# A minibinder for an EFTu/EF1A C-terminal domain-containing protein

The target is a translation elongation factor EFTu/EF1A C-terminal domain-containing protein.

Target sequence: MKTVGTVKIYFLTADEGGQSIIPVGNFSIPIIFEEDRELINGLWSAVIEFHKSPNTQRDTTADLYLLFHEKEEAPNHLIKPGMKFELTTNRVIAKGIIETSKNK

Starting binder sequence: MTLFERLQKLDIEDVQVYDENDILLDIKKSQIGNIPDLVPEPFVLLLFIDGIWYIIAPGSAAPEATAKEILDKYPIKNQ

Computed backbone of the complex, before any changes:
Amino acid sequence: MKTVGTVKIYFLTADEGGQSIIPVGNFSIPIIFEEDRELINGLWSAVIEFHKSPNTQRDTTADLYLLFHEKEEAPNHLIKPGMKFELTTNRVIAKGIIETSKNK
Amino acid sequence: MTLFERLQKLDIEDVQVYDENDILLDIKKSQIGNIPDLVPEPFVLLLFIDGIWYIIAPGSAAPEATAKEILDKYPIKNQ
Repeated sequence: MKTVGTVKIYFLTADEGGQSIIPVGNFSIPIIFEEDRELINGLWSAVIEFHKSPNTQRDTTADLYLLFHEKEEAPNHLIKPGMKFELTTNRVIAKGIIETSKNK
Repeated sequence: MTLFERLQKLDIEDVQVYDENDILLDIKKSQIGNIPDLVPEPFVLLLFIDGIWYIIAPGSAAPEATAKEILDKYPIKNQ
């Protein structure tokens, strides 16, 4: 099962703790869901596919899905409308919200 | 074999390495396996595979898990 969310993303500035640069192409990065901050479902990477490519904005829209969405234990159920999330490496580089979701 | 040496074996189309000041370093694909010796932490490694930039940042909560996800997804090219 592949759950795809339509998301709004804000890439934090360096002053906000993020990066001075922003991703311009589609990318994969760990995601932390607001309702699972303790990572009860584990740590999973998400794929971000920008609606407008190349991306030039910190405030942008994209499709989001889990990199390993096919695994039974993958928390596809967290990709639901209203879910807030953070994209993170060694620090949070972006924050977002899932607007809609669709199973494929 | 180190995690980076294992990543080196993938069919990677492009690589970018940014240092702690977000400066793009002149790192070639052939040097991926040696990155821990060439670049002090913290740094951000981006690997371009099949249309996607995979972001790996040593010193994150689970950097080996992220790299292992990539290694699980893509077969080693010289099998």

Every structure and every effect on binding described here is predicted by computation rather than measured.

## The third strand and third helix

The starting binder serves as the reference until a mutant outranks it. Y54V replaces Tyr54, which lies in the binder's third strand against target Ser28 and Leu67. With Y54V, the predicted affinity falls. The mutant cannot be placed reliably on the target, but valine is plausibly too short to cover the surface that the ring reaches.

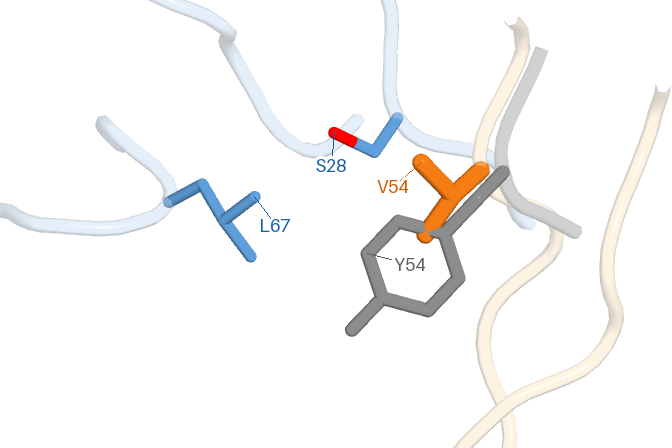
Y54V near target Ser28 and Leu67, with the old side chain gray, the new one orange and target residues blue. The close-ups each come from a single predicted structure, whose polar contacts are dashed; the text counts only contacts that most of the models share.

P58A/A65S changes one residue in the third strand and one in the third helix, neither in steady contact with the target. After P58A/A65S, the computed affinity is higher, and this mutant becomes the reference. Binder Ala58 still has no steady partner, and Ser65 only grazes target Leu43. These contacts do not explain the gain, which could come from either substitution.

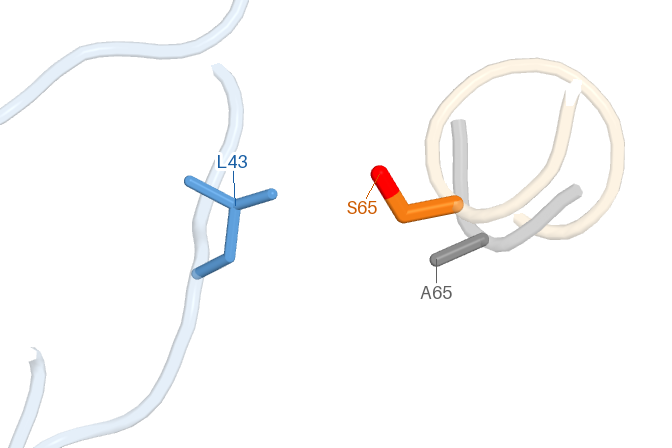
A65S beside target Leu43.

T66S/E69L alters the third helix, where Thr66 brushes target Pro30 and Ser45, while Glu69 hydrogen-bonds to target Ser45 and rests against Phe68. The modelled grip of this mutant loosens sharply, and no dependable bound arrangement emerges. A leucine side chain cannot form the hydrogen bond, a likely cost, although T66S may contribute.

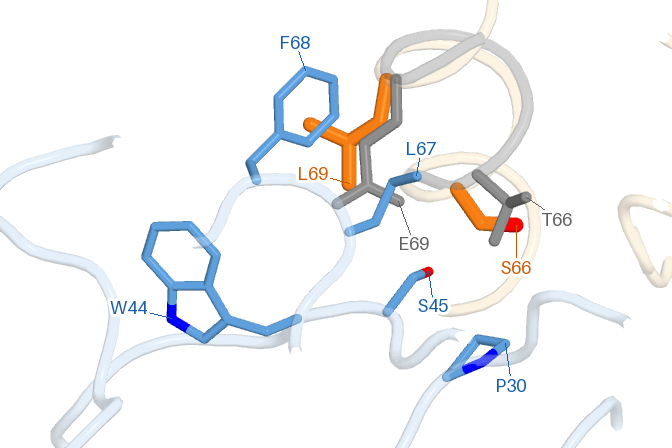
T66S/E69L with target Pro30, Ser45 and Phe68.

E69Q/K73F changes the same glutamate along with binder Lys73, which lies against target Leu67 and Phe68. The mutant is predicted to be a far worse binder than the reference, and its placement is uncertain. Removing two charges from one helix face may disrupt its polar interactions, but the two effects cannot be separated.

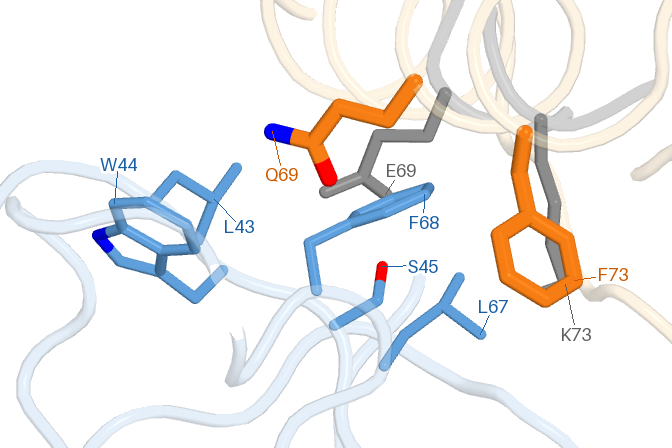
E69Q/K73F with target Ser45, Leu67 and Phe68.

A61I/D72E replaces Ala61, a loop residue with no steady target contact, and Asp72, a helix residue that touches target Phe68 and forms a salt bridge with Lys71. With A61I/D72E, the predicted affinity rises, and both substitutions are carried forward. Binder Glu72 keeps the same partners and Ile61 gains none. The longer acid may reach the lysine more comfortably, but neither substitution is tested alone.

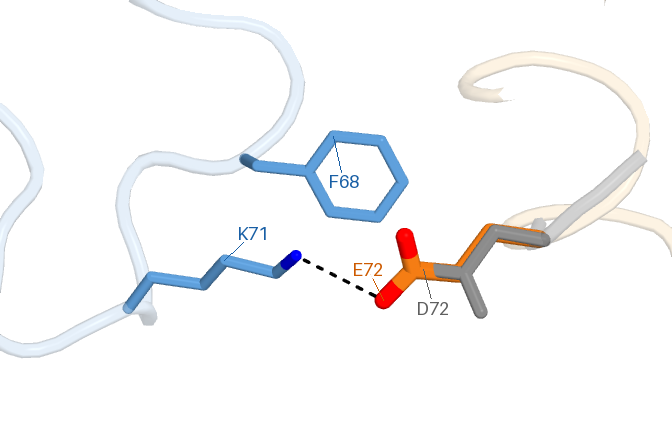
D72E beside target Phe68 and Lys71.

## The strand pairing and its surroundings

I55S replaces Ile55 in the third strand, which pairs its backbone with that of target Ser28 and leans on Phe27. After I55S, the expected affinity is lower. Serine keeps the pairing, adds a hydrogen bond to the target Ser28 backbone and touches Ile29, but leaves Phe27. The extra bond apparently cannot repay the loss of hydrophobic bulk.

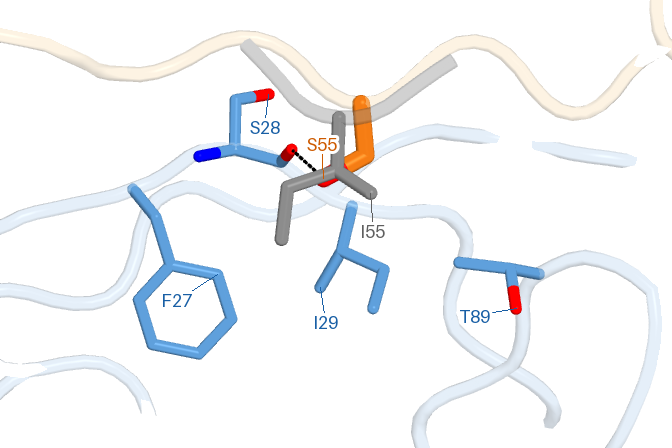
I55S with target Phe27, Ser28 and Ile29.

Y54H returns to the binder tyrosine that lies against target Ser28 and Leu67. The modelled grip tightens, making this mutant the reference. Histidine retains both contacts and adds a hydrogen bond to target Ser28, probably because its ring offers a well-placed nitrogen as well as a flat surface. Elsewhere, binder Ile52 reaches target Val47, and binder Lys73 gains a hydrogen bond to the target Leu67 backbone and a salt bridge with Glu70.

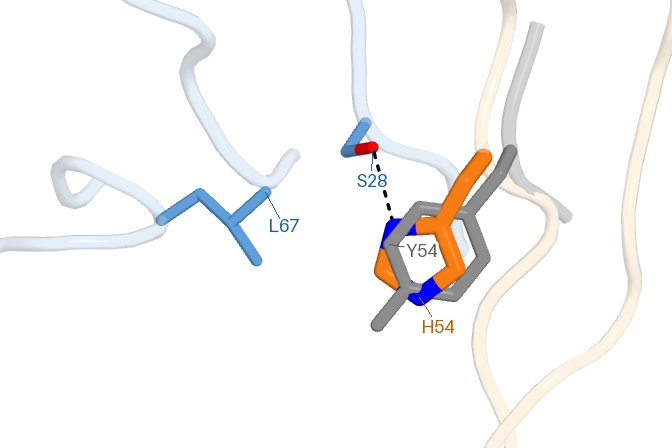
Y54H beside target Ser28 and Leu67.

W53F changes the adjacent Trp53, which pairs backbone to backbone with target Asn26 and Ser28 and lies against Phe27. The mutant is predicted to bind far worse than the reference. The binder shifts and Phe53 has no steady contact; binder Ile52 also loses target Ser28, and binder Lys73 loses its salt bridge. The large indole may be what holds the paired strands in position.

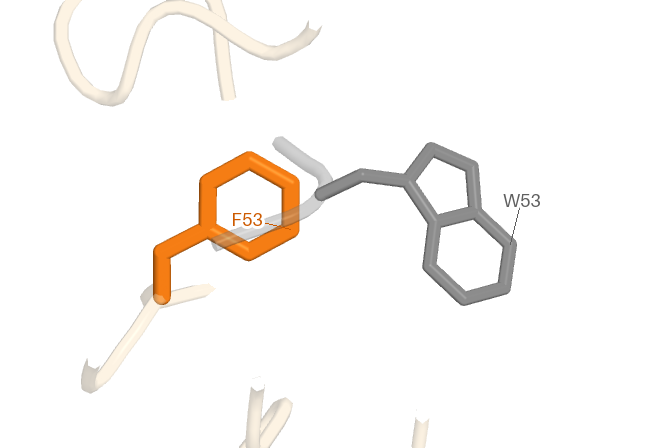
W53F, with the old binder laid onto the new pose and no target residue close enough to draw.

S65M replaces the helix serine that lightly touches target Leu43. With S65M, the computed affinity falls steeply, and no reliable complex is obtained. Since alanine and serine are both accommodated here, the longer methionine may simply lack room.

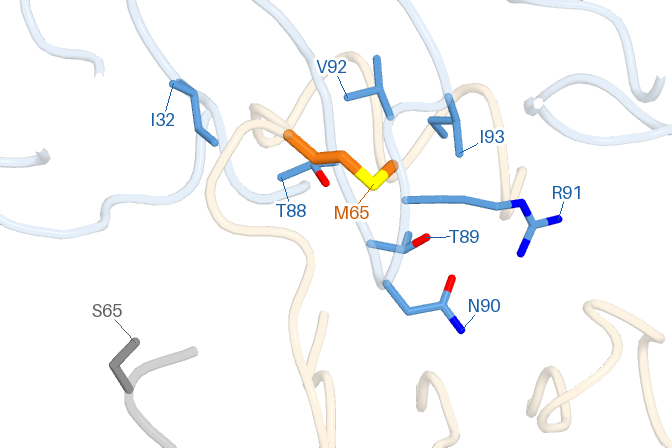
S65M laid onto the earlier design's pose, near target Ile32, Thr88, Thr89, Asn90 and Arg91.

W53L puts an aliphatic side chain in place of the binder tryptophan beside target Asn26, Phe27 and Ser28. After W53L, the predicted affinity is much lower, with no trustworthy placement. Taken with the phenylalanine result, this suggests that hydrophobicity alone is insufficient and that tryptophan's size and shape matter.

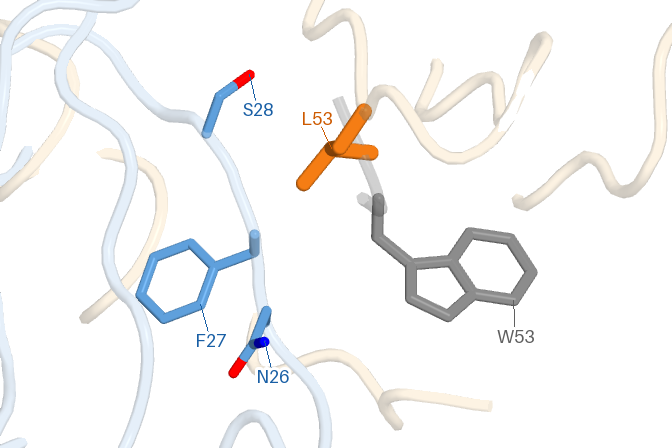
W53L laid onto the earlier design's pose, with target Asn26, Phe27 and Ser28.

## The helix face and the outlying contacts

E69V changes only binder Glu69, which in this reference touches target Ser45 and hydrogen-bonds to both its side chain and its backbone. The modelled grip loosens. Valine settles against target Leu67 and Phe68 but makes neither bond, suggesting that nonpolar contact is a poor exchange for those polar interactions.

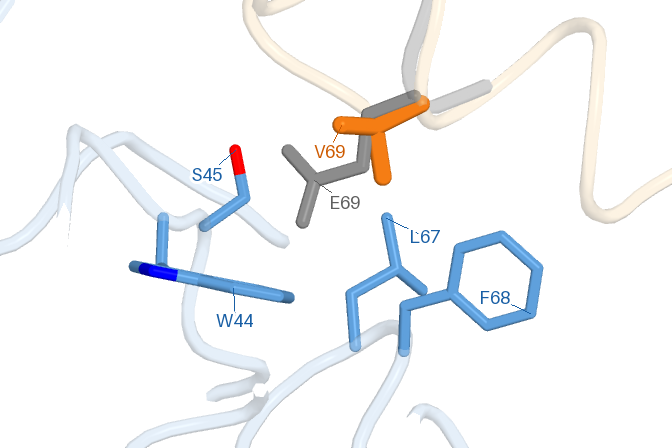
E69V with target Ser45, Leu67 and Phe68.

E69D/E72D shortens two binder acids, the one bonded to target Ser45 and the one contacting target Phe68 and Lys71. The mutant is predicted to be a worse binder than the reference. Asp69 retains only the bond to the target Ser45 backbone, and Asp72 keeps target Phe68 but loses the salt bridge, while binder Thr66 gains contact with target Pro30. Charge is unchanged, so reach at one or both positions probably matters.

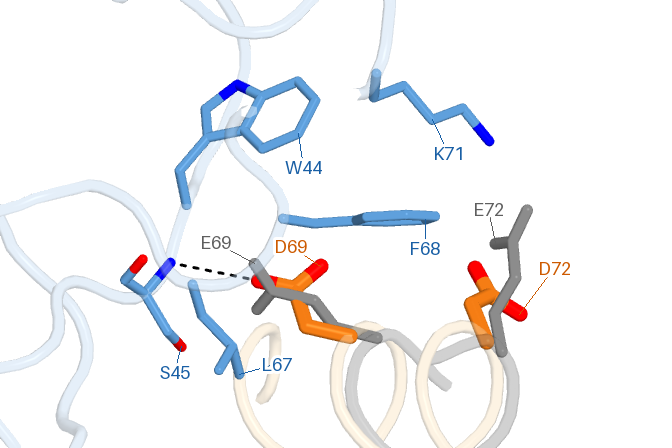
E69D/E72D with target Ser45, Phe68 and Lys71.

Y18F removes the hydroxyl from Tyr18, a residue of the binder's first strand that rests on target Ile21. With Y18F, the predicted affinity stays about where it was, and the reference is retained. Phenylalanine makes the same contact, so the hydroxyl appears dispensable.

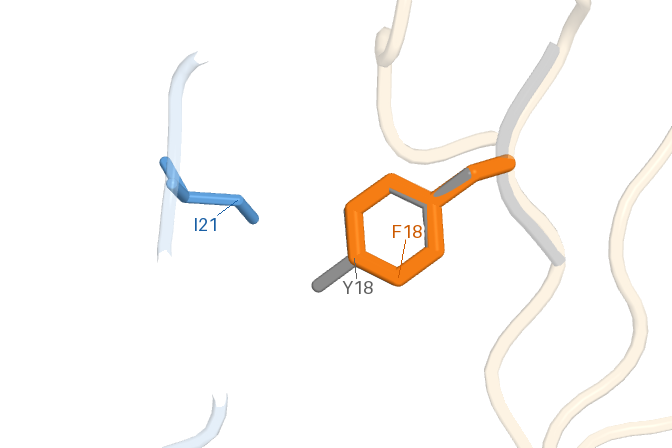
Y18F beside target Ile21.

P42H replaces a binder loop proline that just reaches target Asn90. After P42H, the computed affinity is far lower. Histidine finds no steady partner. So slight a contact hardly explains so large a loss; proline may instead help by restricting the shape of the loop.

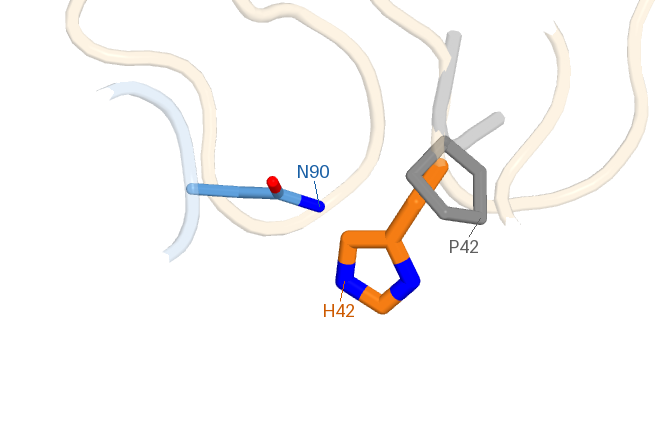
P42H near target Asn90.

D22E/E69F alters the glutamate bonded to target Ser45 together with binder Asp22, a loop residue that hydrogen-bonds to target Ser20 and forms a salt bridge with Arg91. The expected grip loosens. Binder Glu22 preserves those interactions and adds packing against target Gln19 and Ser20. Binder Phe69 touches target Leu43, Trp44 and Phe68 but gives up the Ser45 bonds, the likelier cause given E69V.

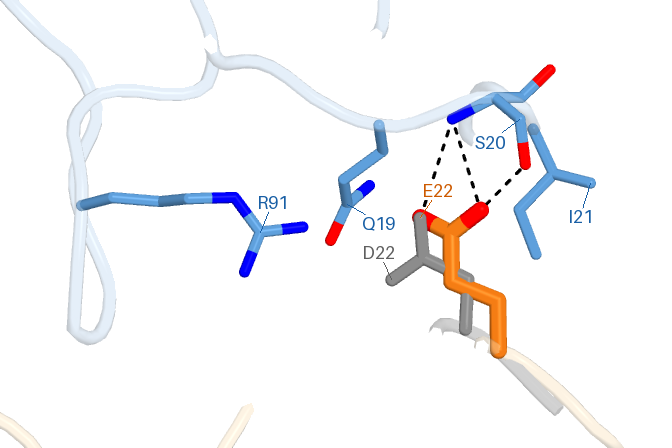
D22E with target Gln19, Ser20 and Arg91.

## The third strand and its flanks

A57P replaces Ala57, which sits near the end of the binder's third strand against target Thr89. The mutant is predicted to be a better binder than the reference and takes its place. Proline touches target Pro30 as well as Thr89, and the backbones of binder Phe43, Ala58 and Gly59 gain hydrogen bonds to target Asn90. Binder Tyr18 and His54 lose their packing against target Ile21 and Ser28, respectively. The proline ring may fix the backbone in a shape suited to the new bonds.

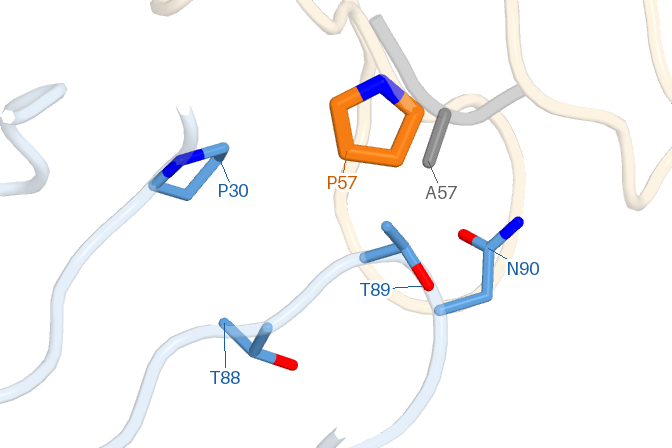
A57P with target Pro30, Thr89 and Asn90.

H54S/I55S changes binder His54, which bonds to target Ser28 and touches Leu67, and binder Ile55, which pairs with target Ser28 and now touches Ile29. With H54S/I55S, the predicted affinity falls sharply. Both serines bond to target Ser28, but binder positions 54 and 69 lose target Leu67, and binder Trp53 loses its backbone bond to target Asn26. Despite some new packing elsewhere, the strand seems to need larger side chains to stay well seated.

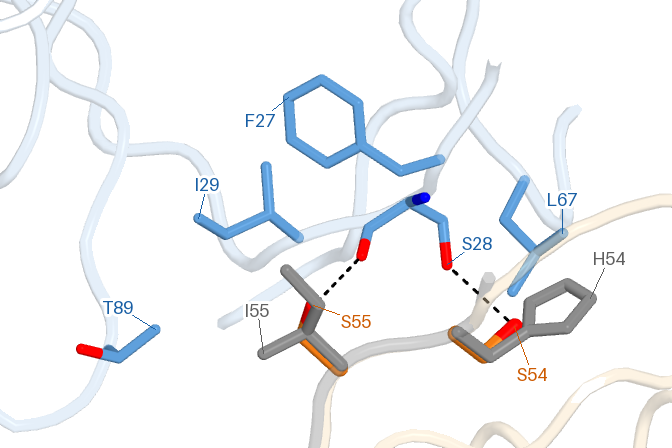
H54S/I55S with target Phe27, Ser28, Ile29 and Leu67.

E72W replaces the helix glutamate that touches target Phe68 and pairs with Lys71. After E72W, the computed affinity is about the same, and the reference stands. Tryptophan keeps the contact with target Phe68 without the salt bridge. Either that bridge contributes little, or the larger ring compensates for it.

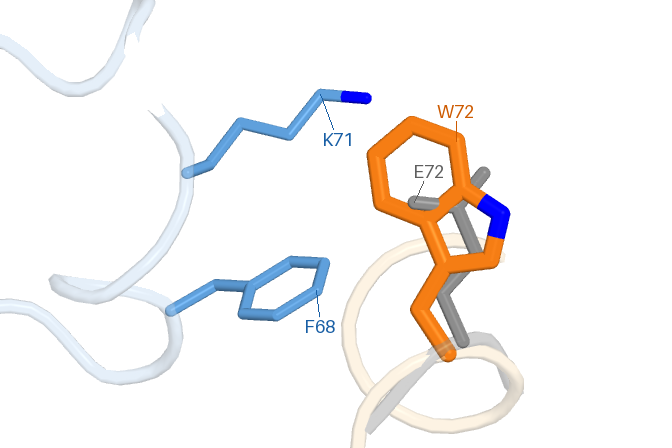
E72W beside target Phe68 and Lys71.

I55Y/S60D changes the strand isoleucine beside target Ser28 and Ile29 and the loop serine that hydrogen-bonds to target Asn90. The modelled grip neither tightens nor loosens appreciably, so the pair is not carried forward. Binder Tyr55 keeps the backbone pairing and spreads across target Phe27, Ser28, Ile29 and Thr89, while binder Asp60 only skims target Asn90. A gain may cancel a loss, or both substitutions may be nearly neutral.

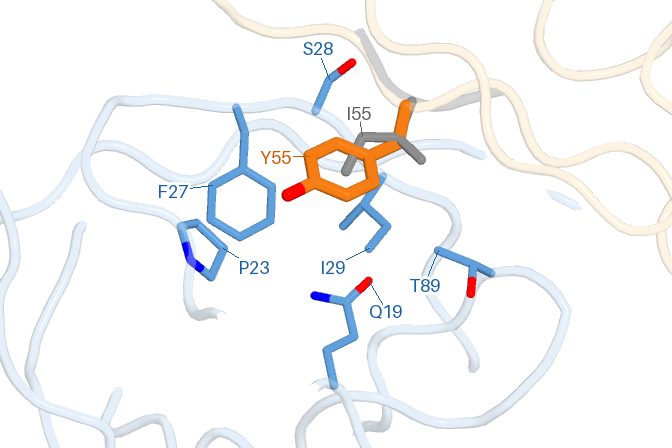
I55Y with target Phe27, Ser28, Ile29 and Thr89.

## The whole interface

The best design carries Y54H/A57P/P58A/A61I/A65S/D72E. It is predicted to bind far better than the starting binder, and its interface is modelled with confidence.

Final binder sequence: MTLFERLQKLDIEDVQVYDENDILLDIKKSQIGNIPDLVPEPFVLLLFIDGIWHIIPAGSIAPESTAKEILEKYPIKNQ

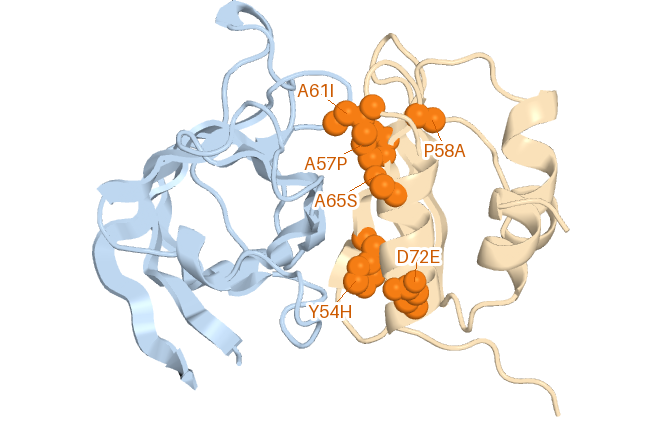
The final complex, with the target pale blue, the binder pale orange and side chains that differ from the start as orange spheres.

The predictions favor a binder strand that pairs with target Asn26 and Ser28 and supports that pairing with substantial side chains: tryptophan at 53, a ring at 54, preferably histidine, and a bulky residue such as isoleucine at 55. Proline at binder position 57 fits against target Pro30 and Thr89, with nearby backbone groups bonding to target Asn90.

On the binder helix, they favor glutamate at 69, long enough to bond twice to target Ser45. Binder Lys73 contacts target Leu67 and Glu70, although it is never varied alone. Position 72 accepts glutamate or tryptophan against target Phe68, and position 18, on the first strand, accepts tyrosine or phenylalanine.

The binder changes that the predictions disfavor are smaller hydrophobic residues at 53, small side chains at 54 or 55, a nonpolar residue at 69, methionine in place of the small residue at 65, and histidine in place of Pro42.